# Side-chain swaps in a nanobody against an Alternaria EthD domain protein

The target is an EthD domain-containing protein from the fungus Alternaria. Its site combines a helical stretch with a neighboring strand and the loop leading into it.

Target sequence, possibly one domain of the protein: MPGATAIVLYPRKEGSTFDKEYYLKTHMPLAMKHWGPHGLKSYAVSELSADGPYSISSVMEFDSQEAVGKAMQDPGTKEIMDDVKNFTNSEPILVHGNIIGTS

Starting nanobody (VHH): QLQLVESGGGLVQAGGSLRLSCTASGSVFVQGWFRQGPGKEREFVASINVESGSTYYVDSVKGRFTISRDNAKNTLYLQMNSLKSEDTAVYYCAAIEFVNGYLTFHWGKGTRVTVSS

Computed backbone of the complex, before any changes:
């Protein structure tokens, strides 16, 4: 059964900063700690090209859209959200959906 | 701005029951309850996903507390039965708003529950 994708995007704006080392070494492991039990299988973090509106993305694969919903409901999600200030002054956007095709 | 207004707290004897209410002023994705007892950190109690109805409880309240929603009134309830002295706390309504890709967390002002022996 196809899974789901959740994508976190950090907007690029004047004066924005992003601590990539903290993100990779602390924030993403925190997310895996709380969301792994709900079916977060893997993630890929990208530094996005300078000509676009976002600077950093995290593409996460979940077992299902239901798993994404349970992850967002987990009480540890507040801890994840509160950690954002420790690595960026940018306000992230989360989008998610069912995988409807692969190659 | 999303507003959360709690009511229903009070003094109750051990073994008794109490029903808390929380009305939200706008759309929420998840609504729930946290509590903070004397000298303790705020702890999760229960939550409900508004669309799916999925519920989640901390182990210490399972079988005694029931979380529910009246979606037409945009109101969350916590039915607390078989209350114990350790349930004494300020109970905070909480919500996750998910709008245009943004997750934001909101607190109510709290309602006090005191369980006497």
């Amino acid at each position: 059964m196809p899974g789901a994708t959740a994508i976190v995007l950090y907007p690029r704006k004047e004066g924005s900063t992003f601590d990539k080392e903290y993100y990779l070494k602390t924030h993403m492991p925190l997310a895996m700690k709380h969301w792994g039990p709900h079916g977060l299988k893997s993630y890929a973090v990208s530094e996005l090209s300078a000509d676009g509106p976002y600077s950093i993305s995290s593409v996460m694969e979940f077992d299902s859209q239901e798993a994404v919903g349970k992850a967002m409901q987990d009480p540890g999600t507040k801890e994840i959200m509160d950690d954002v200030k420790n690595f960026t002054n940018s306000e992230p956007i989360l989008v998610h959906g069912n995988i409807i095709g692969t190659s | 701005q999303l507003q959360l207004v709690e009511s229903g707290g009070g003094l109750v004897q051990a073994g008794g029951s109490l029903r808390l209410s929380c009305t939200a002023s706008g759309s929420v994705f998840v609504q729930g309850w946290f509590r903070q007892g004397p000298g303790k950190e705020r702890e999760f109690v229960a939550s409900i996903n508004v669309e799916s109805g999925s519920t989640y409880y901390v182990d210490s309240v399972k079988g005694r507390f029931t979380i529910s929603r009246d979606n037409a009134k945009n109101t969350l309830y916590l039915q607390m039965n078989s209350l114990k002295s350790e349930d004494t706390a300020v109970y905070y309504c909480a919500a996750i708003e998910f709008v245009n890709g943004y997750l934001t967390f909101h607190w109510g002002k709290g309602t006090r529950v005191t369980v006497s022996s």

Numbering runs sequentially along each chain, without an antibody scheme. The target's helical stretch presents Met72, Gln73, Pro75, Lys78 and Met81, its loop Glu91 and Pro92, and its strand Ile93, Leu94 and His96.

Every structure and outcome here comes from computed predictions of the interface, not from binding measurements. Each candidate makes swaps in the parent sequence, the best binder so far, and replaces it only by ranking higher.

## Serine in place of Gly101

Binder Gly101 forms a backbone-to-backbone hydrogen bond with target Leu94. What does adding a small side chain do?

Result: The candidate ranks far lower, with no reliable pose. The binder loop may depend on glycine's flexibility or small size.

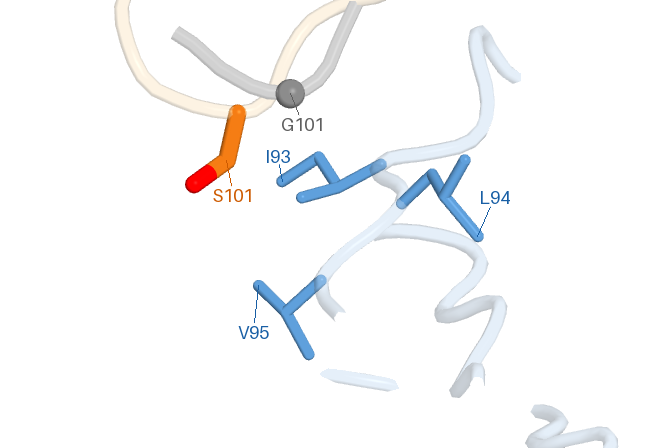
Serine in place of Gly101 near target Ile93, Leu94 and Val95, with the old residue gray, the new orange and the target blue. In every panel, a dashed line is a polar contact in that particular model; a bond that most other predictions lack is treated as absent in the text.

## Phenylalanine in place of Tyr102

Binder Tyr102 rests against target Glu91, Pro92 and Ile93. Does its hydroxyl matter?

Result: The modelled interaction gets much weaker, and the binder cannot be placed with confidence. The hydroxyl plausibly suits the polar surroundings of target Glu91.

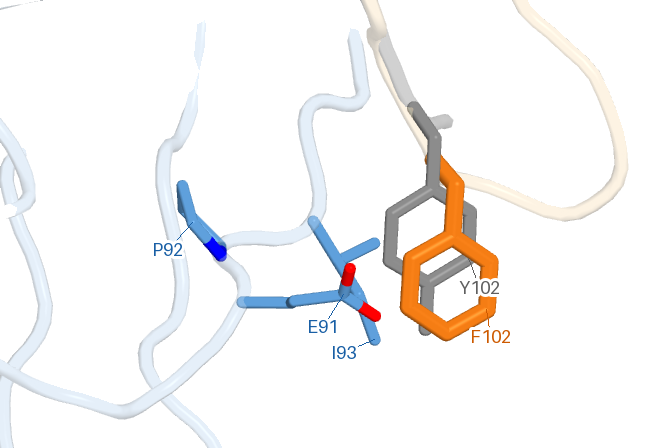
Phenylalanine in place of Tyr102, beside target Glu91, Pro92 and Ile93.

## Serine in place of Asn49

Binder Asn49 only grazes target Gly69 and Gln73. How does a shorter polar residue fare?

Result: The swap is predicted to be strongly deleterious, leaving no dependable pose. Such faint original contacts do not explain the drop.

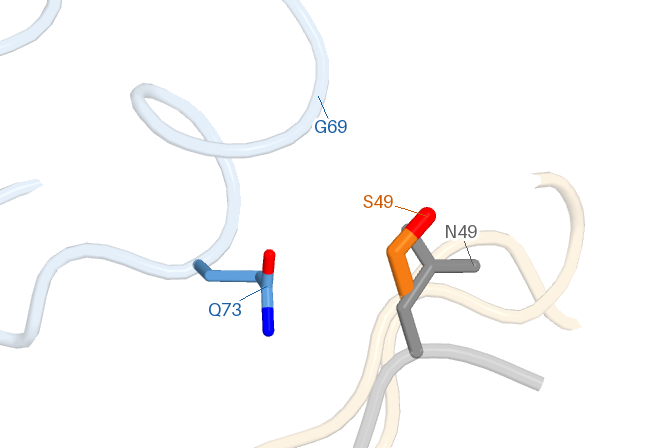
Serine in place of Asn49, near target Gly69 and Gln73.

## Threonine in place of Val30, tyrosine in place of Phe105

Binder Val30 contacts target Gln73, and binder Phe105 lies against target Lys78. What if both positions carry a hydroxyl?

Result: The pair comes out far behind in the prediction, with its placement uncertain. Burying either hydroxyl could be costly, but their effects cannot be separated.

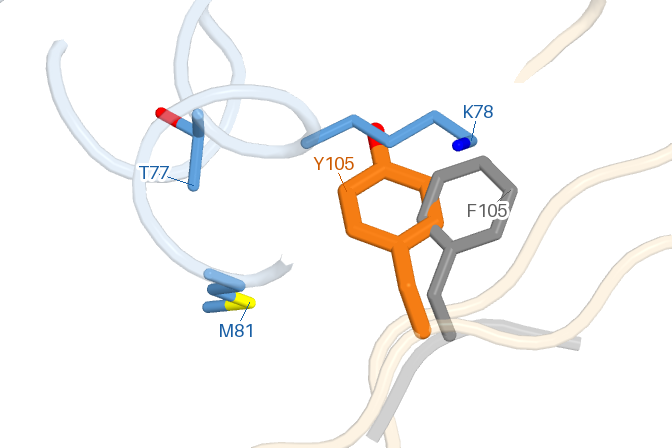
Tyrosine in place of Phe105, with target Thr77, Lys78 and Met81.

## Histidine in place of Phe98

Binder Phe98 sits against target Met72, Leu94 and His96. Does a smaller, polar ring suit this patch?

Result: It ranks far lower and yields no trustworthy pose. Histidine may fit poorly here, though the contacts do not show why.

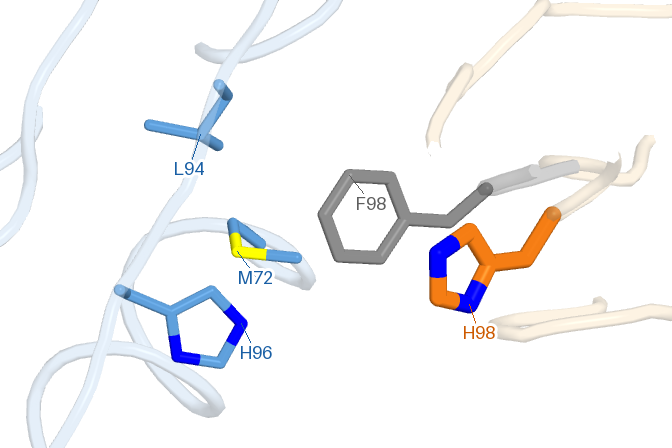
Histidine in place of Phe98, overlaid on the parent's pose by target Met72, Leu94 and His96.

## Glutamate in place of Phe105

The ring of binder Phe105 meets target Lys78. What happens with a negative charge beside that lysine?

Result: The modelled interaction becomes much weaker, and no convincing complex emerges. A ring along the lysine's hydrocarbon stem may be worth more than a possible salt bridge.

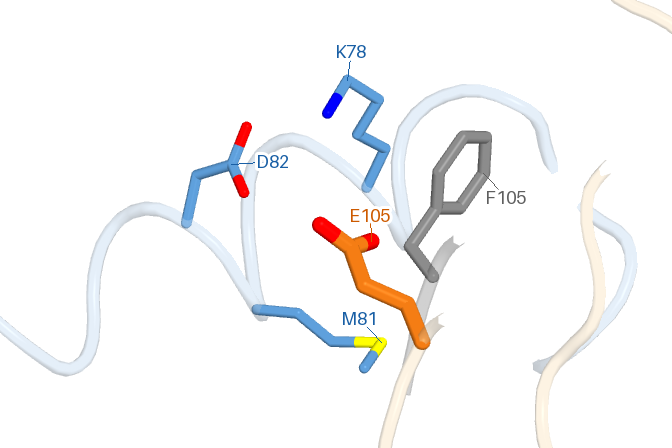
Glutamate in place of Phe105, near target Lys78, Met81 and Asp82.

## Leucine in place of Thr55

Binder Thr55 makes only glancing contact with target Gln73. What does a larger, nonpolar residue change?

Result: The candidate comes out ahead in the prediction and becomes the parent sequence. Leu55 itself remains peripheral, but neighboring binder Ser54 gains another hydrogen bond to target Gln73, suggesting an indirect effect on local geometry.

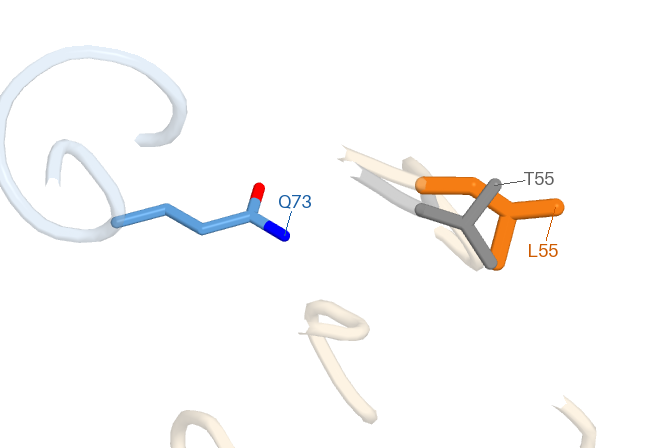
Leucine in place of Thr55, near target Gln73.

## Isoleucine in place of Ser47

Binder Ser47 makes backbone and side-chain hydrogen bonds with target Gln73. How does a branched hydrophobic residue compare?

Result: This swap is predicted to be highly deleterious, with no reliable placement. Isoleucine lacks the hydroxyl and probably crowds the target glutamine.

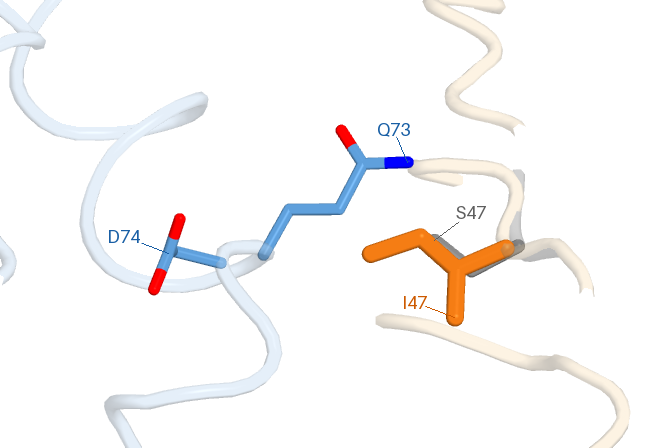
Isoleucine in place of Ser47, overlaid on the parent's pose by target Gln73 and Asp74.

## Tryptophan in place of Phe29, isoleucine in place of Val30

Binder Phe29 touches target Met72, while binder Val30 touches target Gln73. What follows when both grow?

Result: The modelled interaction gets stronger, and both swaps are carried forward. Binder Trp29 adds contact with target His96, and binder Ile30 with target Met72. Binder Phe98 and Leu103 leave that methionine, the latter settling against target Leu94. The larger pair may fill the patch better, though neither swap can be credited alone.

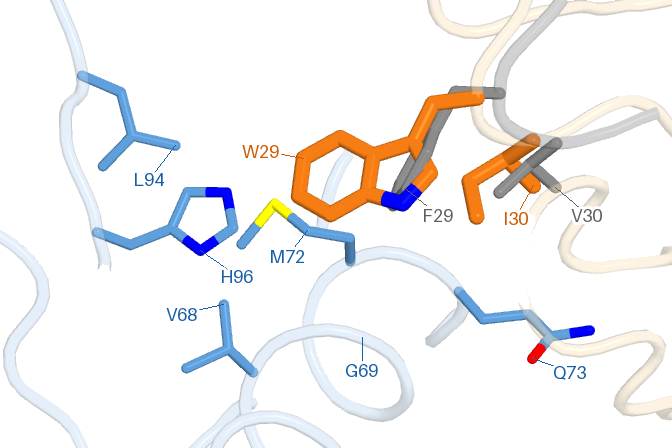
Tryptophan in place of Phe29 and isoleucine in place of Val30, around target Met72, Gln73 and His96.

## Lysine in place of Trp29, tyrosine in place of Phe98

Binder Trp29 covers target Met72 and His96, and binder Phe98 meets target Leu94 and His96. How does this patch respond to added polarity?

Result: The candidate falls far behind in the prediction, its pose unresolved. A charge beside the target methionine may be costly, but the tyrosine could also contribute.

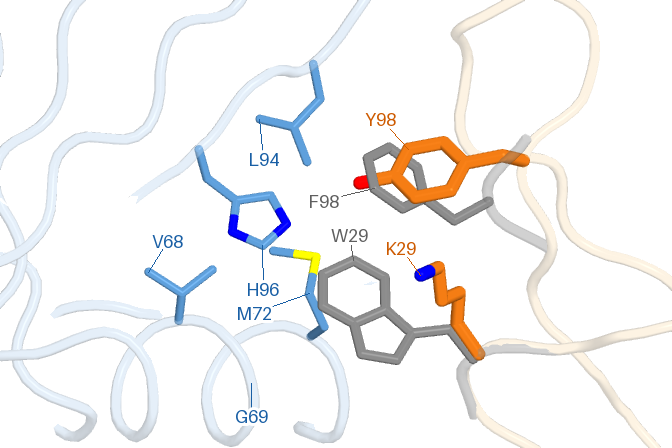
Lysine in place of Trp29 and tyrosine in place of Phe98, overlaid on the parent's pose by target Met72, Leu94 and His96.

## Leucine in place of Ile30, tyrosine in place of Gly101

Binder Ile30 contacts target Met72 and Gln73, and binder Gly101 bonds to the backbone of target Leu94. What do different branching and an added ring bring?

Result: The pair ranks far lower. Both positions keep their contacts, binder Tyr101 adds target Ile93 and Val95, and binder Tyr102 reaches target Pro92. However, binder Trp29 loses target His96, so either swap may shift the fit.

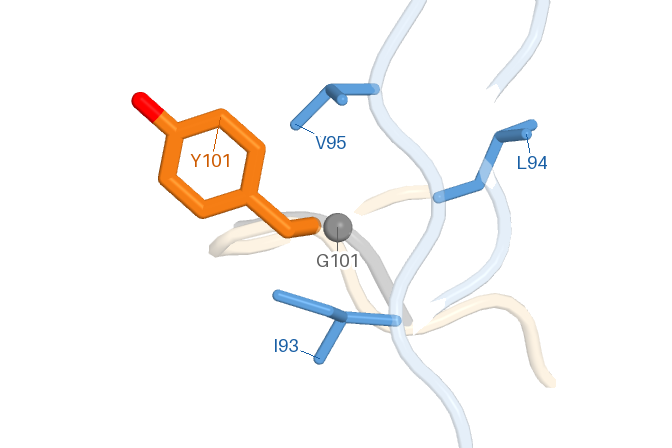
Tyrosine in place of Gly101, beside target Ile93, Leu94 and Val95.

## Asparagine in place of Ile30

Binder Ile30 leans on target Met72 and Gln73. Can a polar residue of similar size do the job?

Result: The modelled interaction weakens sharply, and no pose is dependable. The target methionine probably favors a nonpolar neighbor here.

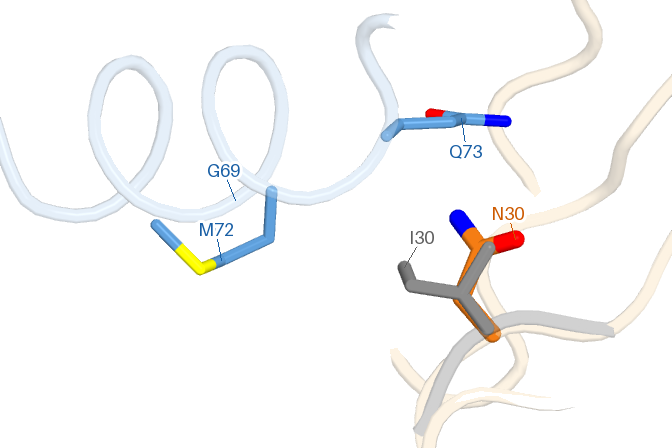
Asparagine in place of Ile30, overlaid on the parent's pose by target Gly69, Met72 and Gln73.

## Tryptophan in place of Tyr102

Binder Tyr102 now lies against target Glu91 and Ile93. How does a bigger ring fare?

Result: It comes out far behind in the prediction. Binder Trp102 reaches target Val8, Met81, Pro92, Ile93 and Leu94, and binder Phe105 gains target Met81. Losing contact with target Glu91, along with a hydrogen bond from binder Ser54 to target Gln73, may outweigh the extra packing.

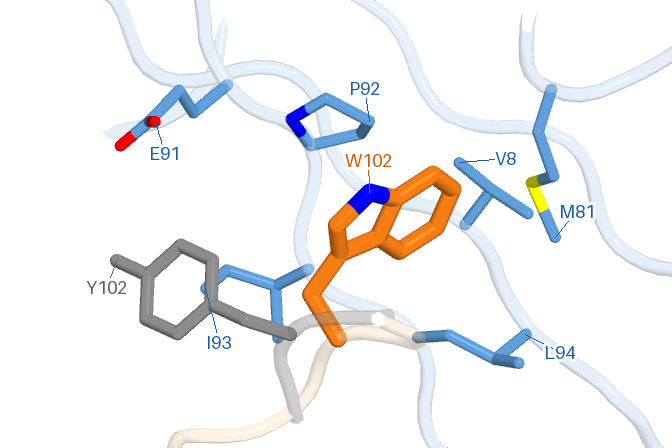
Tryptophan in place of Tyr102, among target Val8, Met81 and Glu91 through Leu94.

## Histidine in place of Phe98, phenylalanine in place of Thr104

Binder Phe98 contacts target Leu94 and His96, while binder Thr104 just brushes target Met81 and Glu91. What do these swaps do together?

Result: They are predicted to be strongly deleterious. Binder His98 hydrogen-bonds to target His96, and binder Phe104 finds no stable partner. Binder Trp29 gains target Gly69, and binder Phe34 and Arg42 replace Phe105 at target Lys78. The backbone bond to target Leu94 and binder Tyr102's contact with target Glu91 disappear, suggesting a less favorable seating.

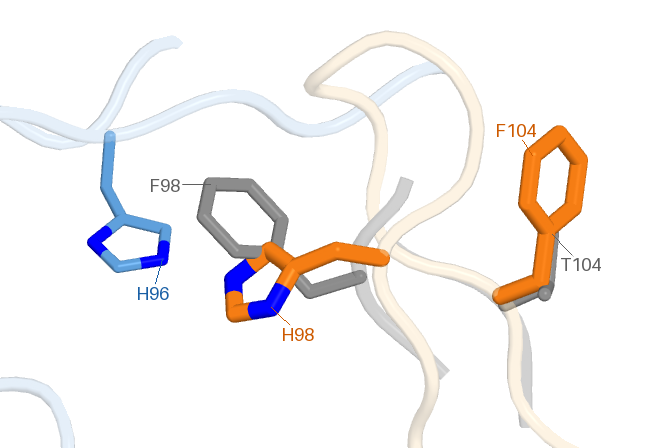
Histidine in place of Phe98 and phenylalanine in place of Thr104, with target His96 and the parent overlaid on the new pose.

## Asparagine in place of Phe98

Binder Phe98 presses against target Leu94 and His96. What if a small amide replaces the ring?

Result: The swap is predicted to be neutral, and the parent sequence stays. Binder Asn98 hydrogen-bonds to target His96, which binder Trp29 leaves for target Val68 and Gly69. Binder Phe34 gains target Lys78. These gains may offset losing the backbone bond to target Leu94 and binder Tyr102's contact with target Glu91.

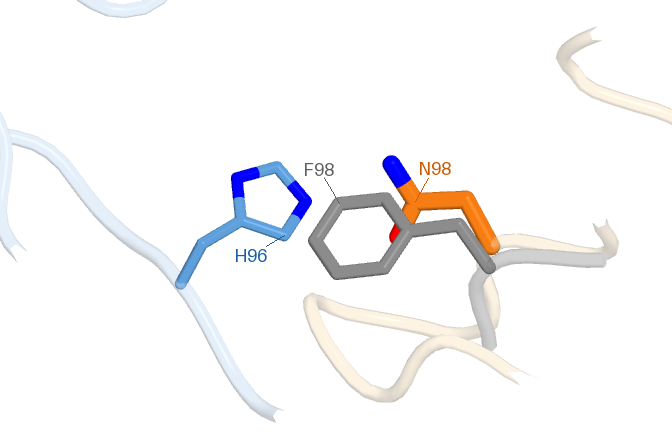
Asparagine in place of Phe98, with target His96 and the parent overlaid on the new pose.

## Leucine in place of Ile96

Binder Ile96 scarcely reaches target Met72, Thr77 and Met81. Does moving its branch point matter?

Result: The candidate ranks higher and becomes the parent sequence. Binder Leu96 nestles against target Met81, and binder Tyr56 adds contact with target Gln73. Leucine branches farther from the backbone, which may bring its methyl groups closer to the methionine.

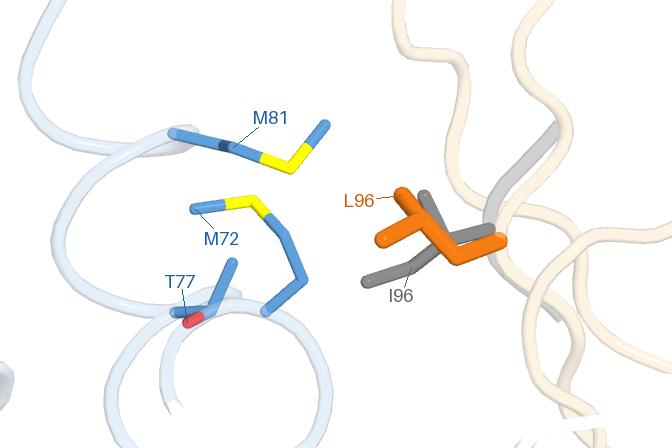
Leucine in place of Ile96, near target Met72, Thr77 and Met81.

## Isoleucine in place of Trp29

Binder Trp29 spans target Met72 and His96. How does a compact hydrophobic residue compare?

Result: The modelled interaction gets far weaker, with no credible pose. Hydrophobicity alone seems insufficient, and an aromatic ring's breadth probably matters.

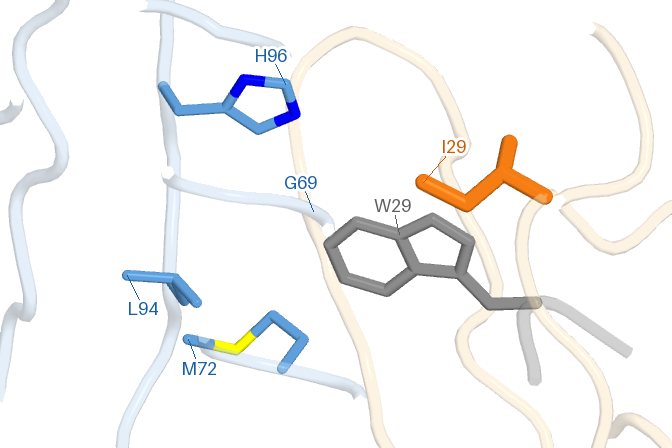
Isoleucine in place of Trp29, near target Gly69, Met72, Leu94 and His96.

## Leucine in place of Asn49, serine in place of Gly101

Binder Asn49 skims target Gly69 and Gln73, and binder Gly101 pairs with the backbone of target Leu94. What does enlarging both do?

Result: The candidate ranks lower. Binder Leu49 makes fuller contact with both neighbors, and binder Ser101 keeps the backbone bond while touching target Ile93. Binder Trp29 adds target Val68 and Gly69, and binder Tyr102 adds target Pro92. Binder Leu103 loses target Leu94, a possible cost that cannot be assigned to either swap.

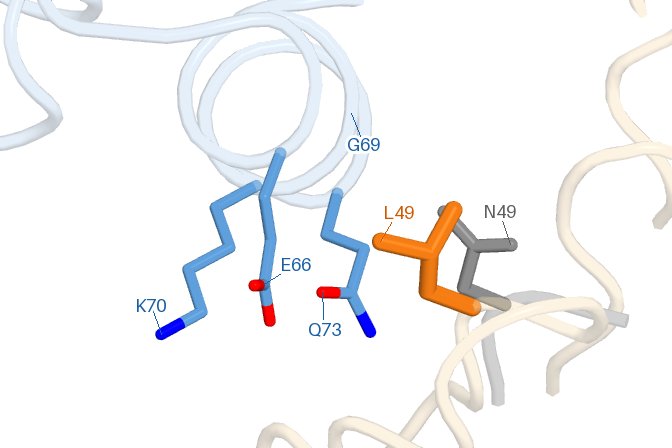
Leucine in place of Asn49, near target Glu66, Gly69, Lys70 and Gln73.

## What the predictions favor

The best design carries tryptophan in place of Phe29, isoleucine in place of Val30, and leucine in place of both Thr55 and Ile96. It ranks far higher than the start, with a confidently predicted interface.

Final sequence: QLQLVESGGGLVQAGGSLRLSCTASGSVWIQGWFRQGPGKEREFVASINVESGSLYYVDSVKGRFTISRDNAKNTLYLQMNSLKSEDTAVYYCAALEFVNGYLTFHWGKGTRVTVSS

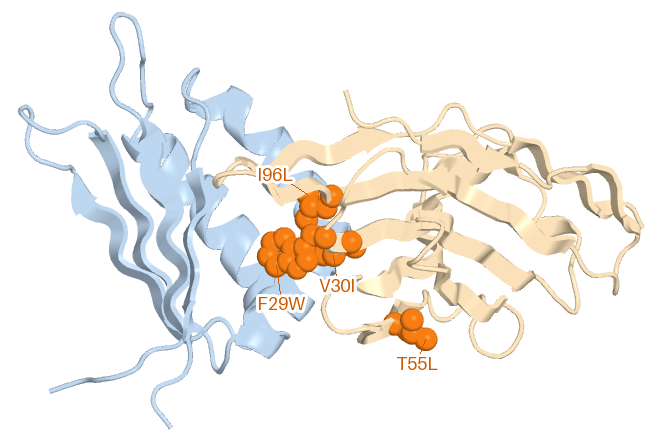
The final complex, with the target pale blue, the binder pale orange and the changed side chains as orange spheres.

Around target Met72 and Met81, the predictions favor well-fitted nonpolar binder residues: a broad aromatic at 29, isoleucine at 30 and leucine at 96, alongside the untested Leu103. Binder Phe44 and Tyr56 cover target Pro75, while binder Phe105 and Trp107 lie against target Lys78. Of these four rings, only Phe105 is tested.

Target Gln73 takes hydrogen bonds from binder Ser47 and Ser54, with leucine at 55 apparently helping indirectly. Along the target's strand and loop, the predictions favor binder Gly101 and Tyr102. Binder position 98 accepts phenylalanine or asparagine, but histidine fares poorly.

The predictions argue against a smaller aliphatic residue at binder position 29, polarity at 30, hydrophobic bulk at 47, serine at 49, a side chain at 101, phenylalanine or tryptophan at 102, and negative charge at 105. Extra contacts alone do not ensure a stronger modelled interaction, especially when established ones are lost.